Target, a Barstar family protein from Rhodocyclales: MSDLLRNGVFPLPATLPAECHCLDLSGSHTPSELLQRIGTALGFPDWYDANFDALFDCLIDAANIDCLALTGLEAFAAAQAEAFSTLHLVLAAVCDVRGELGQPVCFYLAGLSDGRAHAGG

Starting binder, a nanobody (VHH): QVQLQESGGGLVQAGGSLRLSCAASGSVSSIQIMGWYRQAPGKQRELVAVIFGSSTYYADSVKGRFTISRDNAKNTVYLQMDSLRPEDTAVYYCNARDLGSVGSEYWGQGTQVTVSS

Predicted complex (target, then binder):
């Protein structure tokens, strides 16, 4: 196992690292509701409009978060496949930017299959 | 299916400028994230710049010298490279992320930029 900085988007593991921020997003029915819950839980600034552009910006600026688990999303992924795929690709882009800035971040994304993992650069 | 066509690379003296273009064609309506990456010989590919909506981000090594922009009507992303240095020598790759129902990532074939001292 690598003890070095992880940078990427991965399926939810059986056991989360103790230092990982864990958000239970179960019961989210719409993309807007999901994004509002993320922003509230992570204390995003008042200008956050609960959209994917704003999520991208806020996660890049969230240097205090280096591990985030987004849990309870299996039903959302099935019912809102397009929004879930968008979330996945936005998180992957965050990893690419933060990796290049020397601020790597690991996302654990419930509902993601092993074949869809993203290793950030 | 999306095809990315890069242009604008070449040889330039240090201190000079180049403008790269990457035109996306095909099923382009759901492409939302575009960016530029580069790879120098013997090194890993690294992010140069990314654009998503009105948001842009740059690698620290190029900040203040490079500008990414996008013409949505043409589905084309640009990289304006000013104050070029020999360290910027690399193959530059366009990247597009299609945020449609399947979620796909596309890469161009790359364009060589060579900065002579």
């Amino acid at each position: 196992m690598s003890d070095l900085l992880r940078n990427g988007v991965f399926p939810l593991p059986a056991t989360l690292p103790a230092e990982c921020h864990c958000l239970d997003l179960s019961g989210s029915h719409t993309p807007s509701e999901l994004l509002q819950r993320i922003g509230t839980a992570l204390g995003f600034p008042d200008w956050y409009d609960a959209n994917f552009d704003a999520l991208f910006d806020c996660l890049i600026d969230a240097a205090n978060i280096d591990c985030l688990a987004l849990t309870g999303l299996e039903a959302f992924a099935a019912a809102q496949a397009e929004a879930f795929s968008t979330l996945h690709l936005v998180l992957a882009a965050v990893c690419d930017v933060r990796g290049e800035l020397g601020q790597p971040v690991c996302f654990y994304l419930a509902g993601l299959s092993d074949g869809r993992a993203h290793a950030g650069g | 299916q999306v095809q990315l066509q890069e242009s604008g690379g070449g040889l330039v003296q240090a201190g000079g400028s180049l403008r790269l273009s990457c035109a996306a064609s095909g099923s382009v309506s759901s492409i939302q994230i575009m960016g530029w990456y580069r790879q120098a010989p013997g090194k890993q590919r690294e992010l140069v710049a990314v654009i998503f909506g009105s948001s842009t981000y740059y690698a620290d090594s190029v900040k203040g010298r490079f500008t990414i922009s996008r013409d949505n009507a043409k589905n084309t992303v640009y990289l304006q490279m000013d104050s070029l240095r020999p360290e910027d020598t690399a193959v530059y790759y366009c990247n597009a992320r299609d945020l449609g129902s399947v979620g796909s990532e596309y890469w161009g074939q790359g364009t060589q930029v060579t900065v002579s001292s």

The site is a helical surface of the target, where a hydrophobic patch (F52, F56, I60, L89, V90, A93, V97) is bordered by acidic residues (D53, D57, E82, D96, E100) and by S85, T86 and H88. The starting binder covers the patch with I33 in CDR1, F52 and Y57 in CDR2, and framework L47. Its Y37 and R97 engage target D96 through a hydrogen bond and a salt bridge, and its CDR3 backbone meets target S85 and T86. Residues are numbered sequentially along each chain, without an antibody numbering scheme. All structures and effects described here are computed, and none is confirmed by experiment.

## Candidate 1: L99A

L99A, in CDR3, is predicted to stabilize the complex. The leucine rests against target T86 and L89 and makes a backbone hydrogen bond to T86, whereas the alanine bonds to S85. Binder Q32 and I33 now reach target L89 and binder S54 bonds to target D53, although binder Y57 loses its contacts with target F56, D57 and I60. The smaller side chain may let the loops settle differently. L99A is carried forward.

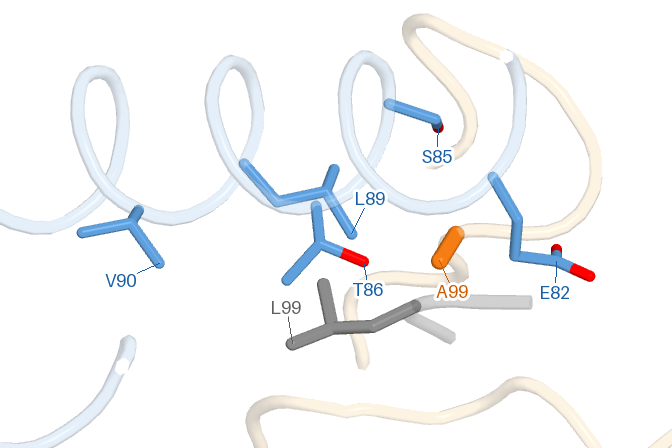
L99A beside target S85, T86 and L89, with the old side chain in gray, the new one in orange and target residues in blue. Here and below, any dashes link polar atoms that lie close in one sampled model; the text counts only contacts that most of the models share.

## Candidate 2: V102Q

With V102Q, the modelled interaction is essentially unchanged. This CDR3 valine touches target S85, H88 and R116, with a backbone hydrogen bond to R116, while the glutamine has no lasting contact. Those interactions therefore seem to contribute little. The best design so far keeps its valine.

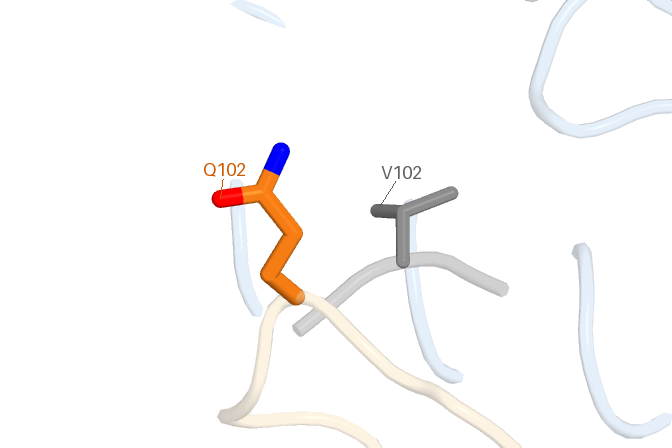
V102Q with the old binder superposed on the new pose and no target residue near enough to draw.

## Candidate 3: F52R

F52R, in CDR2, is expected to reduce affinity sharply. The binder's phenylalanine sits among target F52, D53, F56 and V90, and with arginine the binder can no longer be placed reliably. Burying a charge in this mostly nonpolar pocket probably costs more than target D53 can repay. The substitution is dropped.

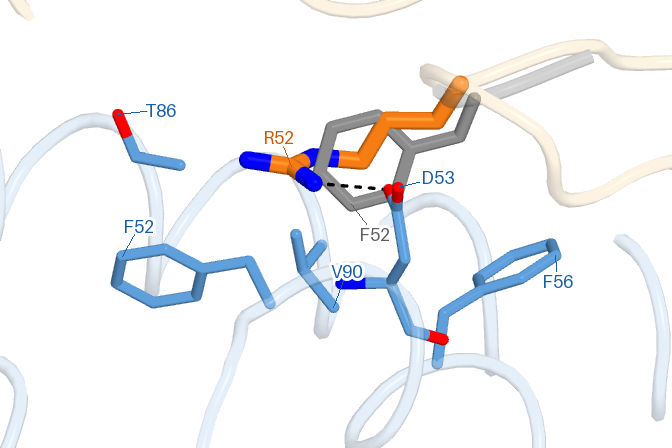
F52R among target F52, D53, F56 and V90.

## Candidate 4: Y57K+V102E

The predicted effect of Y57K+V102E is negative. In CDR2, lysine trades the tyrosine's packing against target V97 and L101 for contact with I60 and salt bridges to D57 and D61. The glutamate in CDR3 keeps none of the valine's contacts, and hydrogen bonds from binder Y37, S55 and A99 disappear. The new salt bridges apparently do not offset these losses, but neither substitution can be blamed alone. Both are set aside.

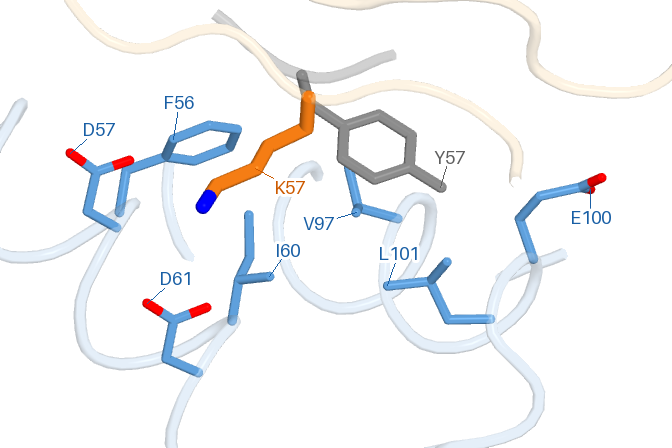
Y57K near target D57, I60, D61, V97 and L101.

## Candidate 5: Q32E+F52M

The modelled interaction gets stronger with Q32E+F52M. In CDR1, residue 32 shifts from target L89 to T86, which brings its new negative charge near target E82. Methionine keeps the contacts with target F52 and V90 while releasing D53 and F56. Binder V50 now meets target F56, and binder S101 gains a backbone hydrogen bond to target S85. A flexible hydrophobic chain may fit the pocket more easily than a rigid ring. Both substitutions join L99A.

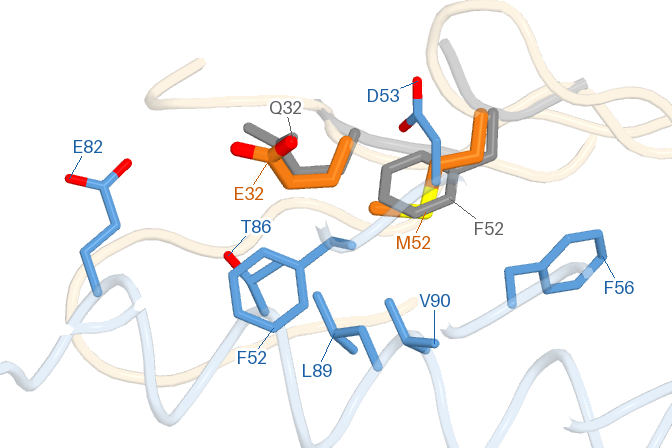
Q32E+F52M with target F52, F56, E82, T86, L89 and V90.

## Candidate 6: G100R

G100R is predicted to destabilize the complex severely. The CDR3 glycine only grazes target A81, E82 and S85, and arginine finds no stable partner despite the nearby acid. Binder I33 loses target A93, and binder S101 loses its bond to target S85. Glycine, which is retained, may matter mainly for the loop shape it permits.

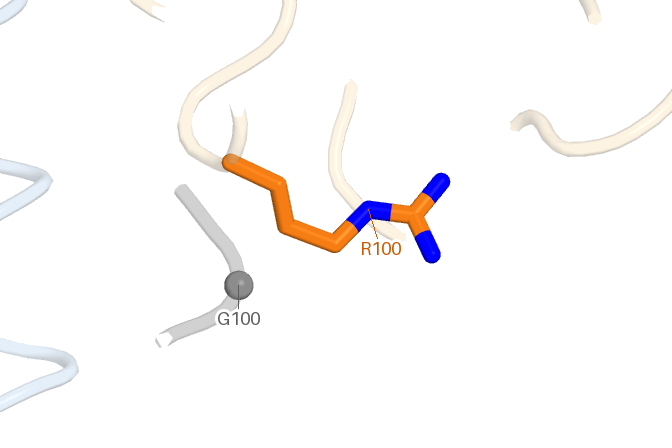
G100R, with no target residue close enough to be shown.

## Candidate 7: M52F

The reversion M52F is expected to hurt. Phenylalanine regains target D53 and F56, but binder E32 moves from target T86 to L89, and binder S101 no longer bonds to target S85. This single change shows that, alongside E32, the predictions prefer methionine even though the ring touches more of the target. M52 stays.

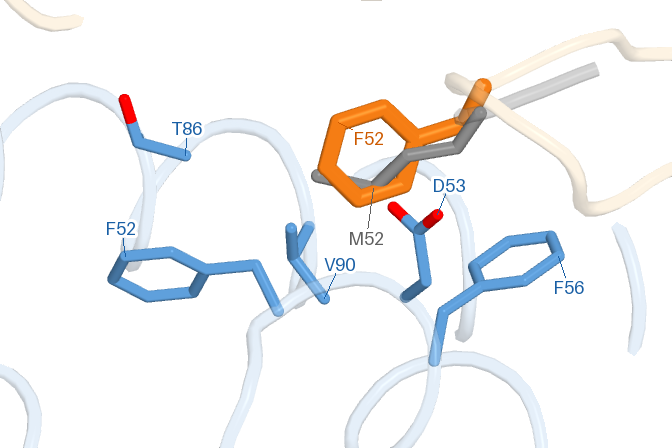
M52F among target F52, D53, F56 and V90.

## Candidate 8: Y57K+G100R

With Y57K+G100R, the modelled interaction gets weaker. Lysine again forms salt bridges with target D57 and D61, replacing the tyrosine's contacts with F56 and V97, while arginine merely brushes S85. Binder I33 leaves target V90 and A93 for F56. The penalty is milder than for G100R alone, so lysine may compensate in part here. Neither substitution is kept.

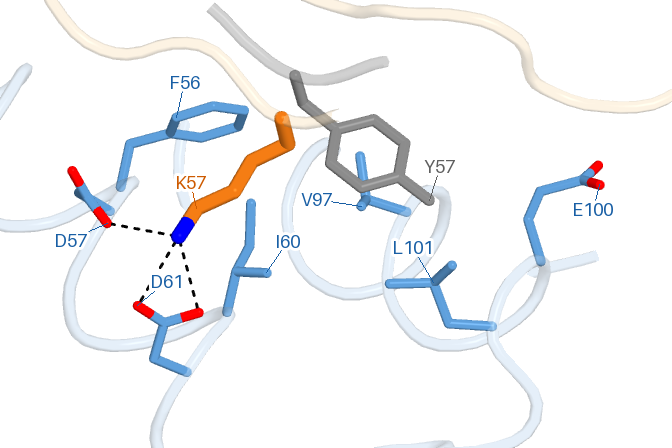
Y57K near target F56, D57, I60, D61 and V97.

## Candidate 9: S54I+V102M+G103A

S54I+V102M+G103A is expected to enhance affinity. Residue 103 exchanges a backbone hydrogen bond to target R116 for one to S85, and now lies against S85, H88 and L89. Isoleucine loses the serine's backbone bond to target D53, and methionine, like the valine before it, hardly reaches S85. Binder A59 and A99 gain contacts with target E100 and S85, respectively. The alanine's close fit against the helix is a plausible cause, although it is not tested alone. All three enter the best design so far.

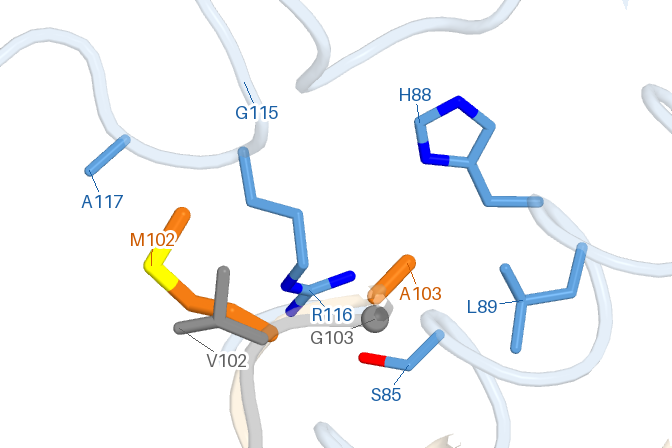
V102M+G103A beside target S85, H88, L89 and R116.

## Candidate 10: G53M+I54V

For G53M+I54V, the predicted effect is positive. Both CDR2 positions go from marginal contact with target D53 to backbone hydrogen bonds with it. Binder S55 also bonds to and rests against that aspartate, giving up target F56. Because the new bonds involve the backbone, the side chains may act by reshaping the loop. The pair is carried forward.

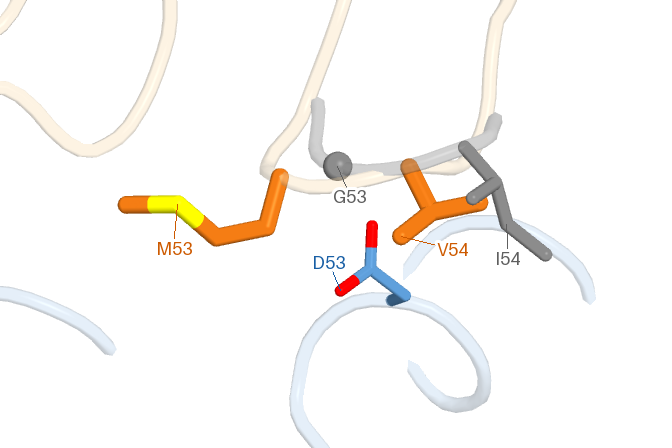
G53M+I54V next to target D53.

## Candidate 11: I33L+G100V

I33L+G100V is expected to reduce affinity greatly. Leucine keeps target L89 and A93 but misses V90, and valine loses the backbone hydrogen bond that G100 now makes to target S85. The bond from binder A103 to that serine also goes, as does the contact of binder R97 with target A93. Either looser packing or a distorted CDR3 could be responsible, and both substitutions are discarded.

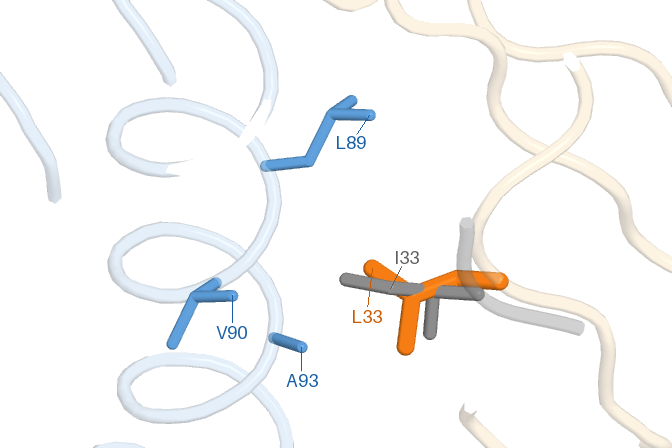
I33L against target L89, V90 and A93.

## Candidate 12: E32A+A103F

E32A+A103F is predicted to destabilize the complex. Alanine at 32 removes the like charge near target E82, along with most of the contact with T86. Phenylalanine at 103 retains none of the hold on target S85, H88 and L89, and binder G100 loses its bond to S85. The ring may be too large for this spot, though its share of the effect is uncertain. The pair is not adopted.

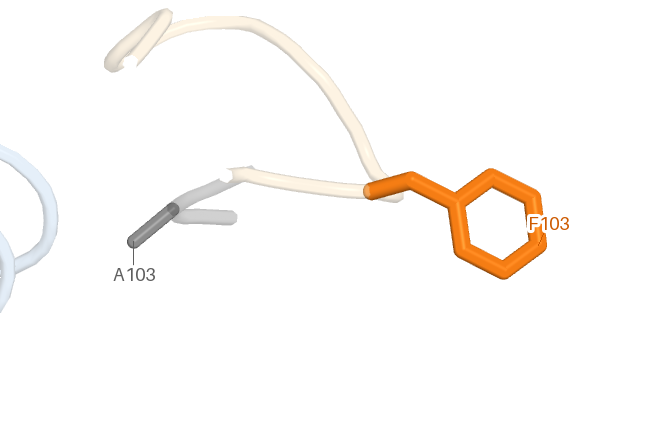
A103F with the old binder overlaid on the new pose and no target residue within drawing distance.

## Candidate 13: I33L+S104D

The modelled interaction gets much weaker with I33L+S104D. Leucine holds only target L89, losing V90 and A93, and the aspartate in CDR3 loses the serine's faint contact with L89. Binder A99, G100 and A103 each lose an interaction with target S85. Both leucine candidates miss target V90, which suggests that isoleucine's branching matters, although each carries a second substitution. I33 and S104 remain.

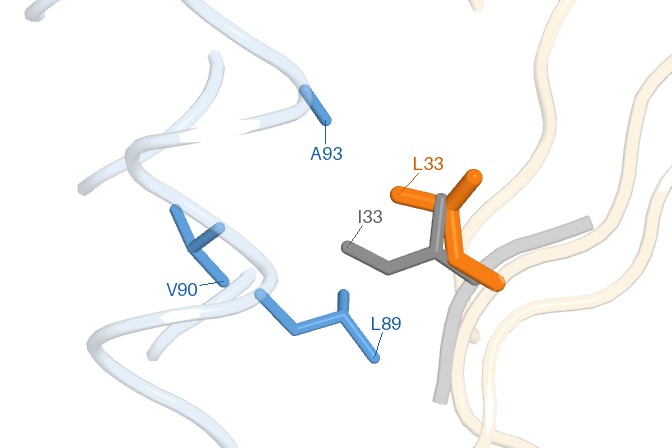
I33L with target L89, V90 and A93.

## Candidate 14: S30D+Y57D+A99P

The predicted effect of S30D+Y57D+A99P is strongly negative, and no dependable binding geometry emerges. Beforehand, binder S30 lies just within reach of target E82, Y57 covers target F56, V97 and L101, and A99 meets target S85 and T86. The aspartates may be repelled by the acidic border, and proline may strain CDR3, but these causes cannot be separated. None is kept.

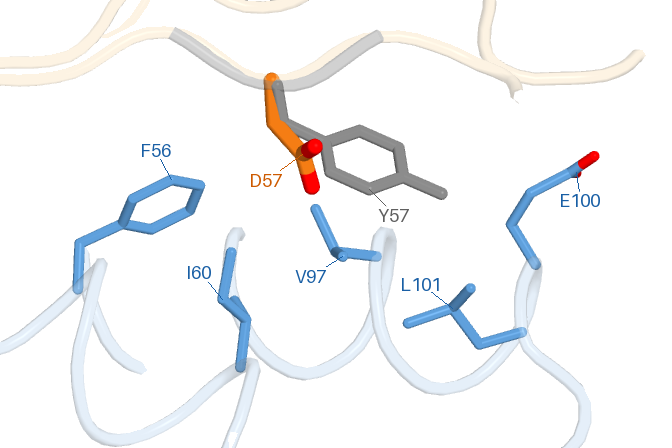
Y57D, with the variant superposed on the earlier design's pose, near target F56, V97, E100 and L101.

## Candidate 15: V50A+D98E

V50A+D98E is expected to hurt considerably. Binder V50, in CDR2, leans on target F56, while D98, in CDR3, scarcely meets target L89. The variant's placement is too uncertain to assign new contacts, and the old ones do not explain so large an effect from such modest changes. Both are dropped.

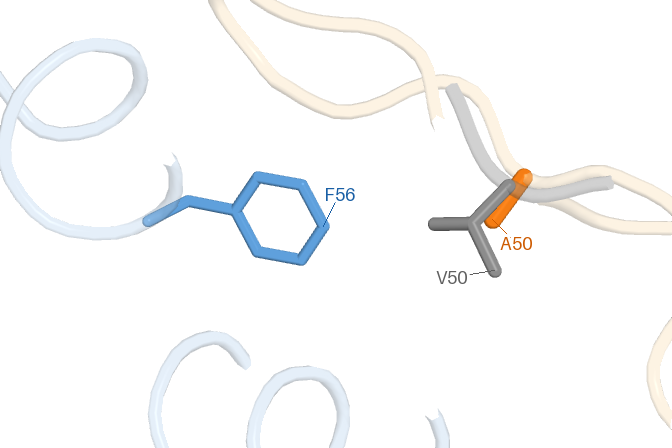
V50A beside target F56, with the variant overlaid on the earlier design's pose.

## Candidate 16: S55Y+G100H

S55Y+G100H is predicted to destabilize the complex markedly. The serine hydrogen-bonds to target D53 and D57, and the glycine to target S85. With rings at both positions, the binder has no reliable orientation, possibly because neither loop has room for the bulk. The best design so far is unchanged.

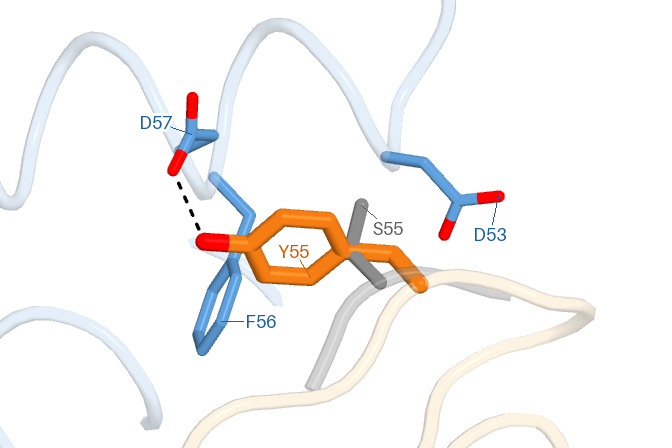
S55Y near target D53, F56 and D57.

## Candidate 17: S55V

S55V alone makes the modelled interaction far weaker. Valine preserves the backbone bond to target D53 and touches D53, F56 and D57, but it has no hydroxyl to bond with D57. In CDR3, a backbone bond to target S85 passes from binder G100 to A99. Extra packing seems a poor exchange for the serine's polar contact, and S55 is retained.

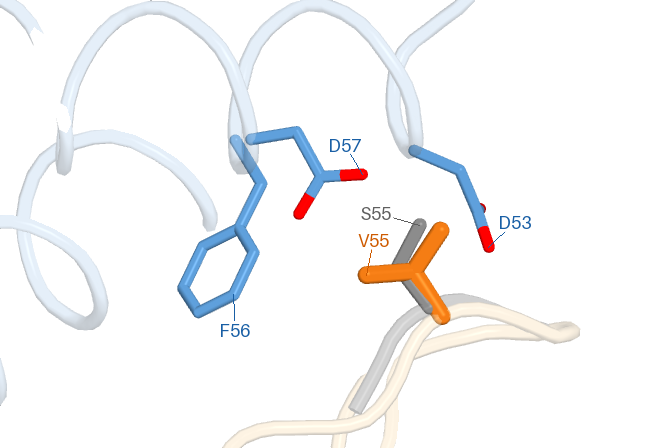
S55V beside target D53, F56 and D57.

## Candidate 18: E32L+S55Y+A103L

E32L+S55Y+A103L is expected to reduce affinity substantially, and the complex cannot be modelled with confidence. The substitutions replace the glutamate on target T86, the serine bonded to target D53 and D57, and the alanine against target S85, H88 and L89. Crowding at binder positions 55 and 103 would agree with earlier candidates, but remains an inference. All three are rejected.

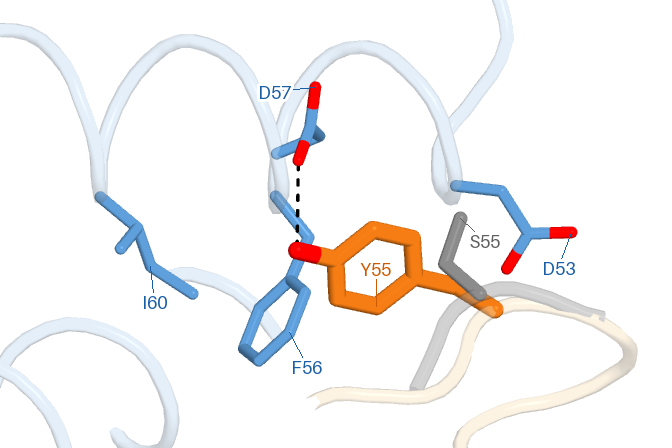
S55Y with target D53, F56, D57 and I60.

## Candidate 19: V50I+R97V

V50I+R97V has a large negative predicted effect. Isoleucine leaves target F56 and only skims A93 and V97. At binder position 97, valine still touches target L89 but loses A93 and the salt bridge to D96. Binder M53 also loses its bond to target D53, and A99 its packing against target S85 and T86. The missing salt bridge probably contributes, though it is not isolated. Neither substitution is adopted.

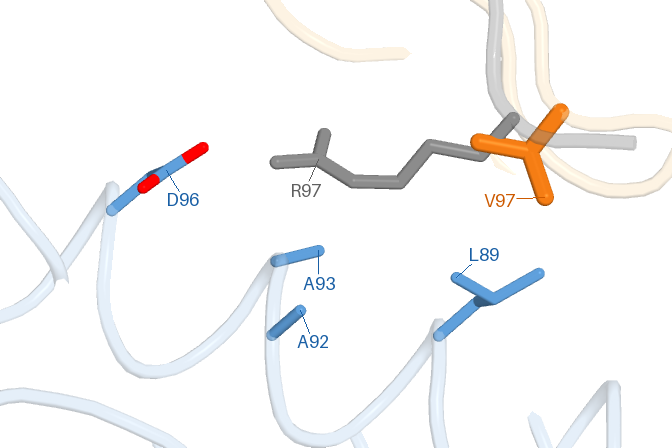
R97V near target L89, A92, A93 and D96.

## The resulting design and what the target favors

The best design overall is candidate 10, which carries Q32E+F52M+G53M+S54V+L99A+V102M+G103A relative to the start. Its modelled interaction is far stronger than that of the starting nanobody, and its interface is predicted with confidence.

Final sequence: QVQLQESGGGLVQAGGSLRLSCAASGSVSSIEIMGWYRQAPGKQRELVAVIMMVSTYYADSVKGRFTISRDNAKNTVYLQMDSLRPEDTAVYYCNARDAGSMASEYWGQGTQVTVSS

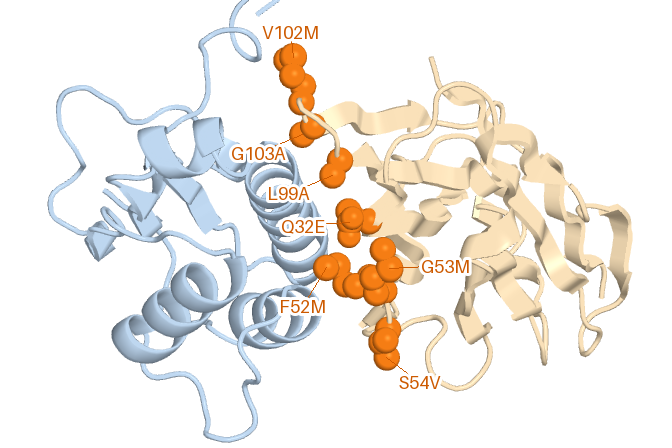
The whole final complex, with the target in pale blue, the binder in pale orange and the side chains that differ from the start as orange spheres.

The predictions favor a binder that covers the hydrophobic patch with well-fitted nonpolar side chains. At binder position 52, facing target F52, F56 and V90, methionine is preferred to phenylalanine, and arginine is strongly disfavored. Binder I33 spans target L89, V90 and A93, V50 meets target F56, and Y57 extends over target F56, V97 and L101, although the case for keeping these three rests on combined substitutions.

At the acidic border, the predictions favor precisely placed polar groups: the CDR2 backbone at positions 53 to 55 on target D53, the hydroxyl of binder S55 on target D57, and binder R97, accompanied by the unvaried Y37, on target D96. Along target S85 to L89, they favor small CDR3 residues, with alanine at 99 and 103 and glycine at 100, which probably let the backbone approach the helix. Binder position 102 appears more tolerant.

The changes to avoid, according to these predictions, are added bulk at binder positions 100 and probably 103, loss of the serine at 55, and charges in place of the residues that cover the patch. Although the site is acidic, no candidate that adds lysine or arginine is expected to enhance affinity, even when new salt bridges form.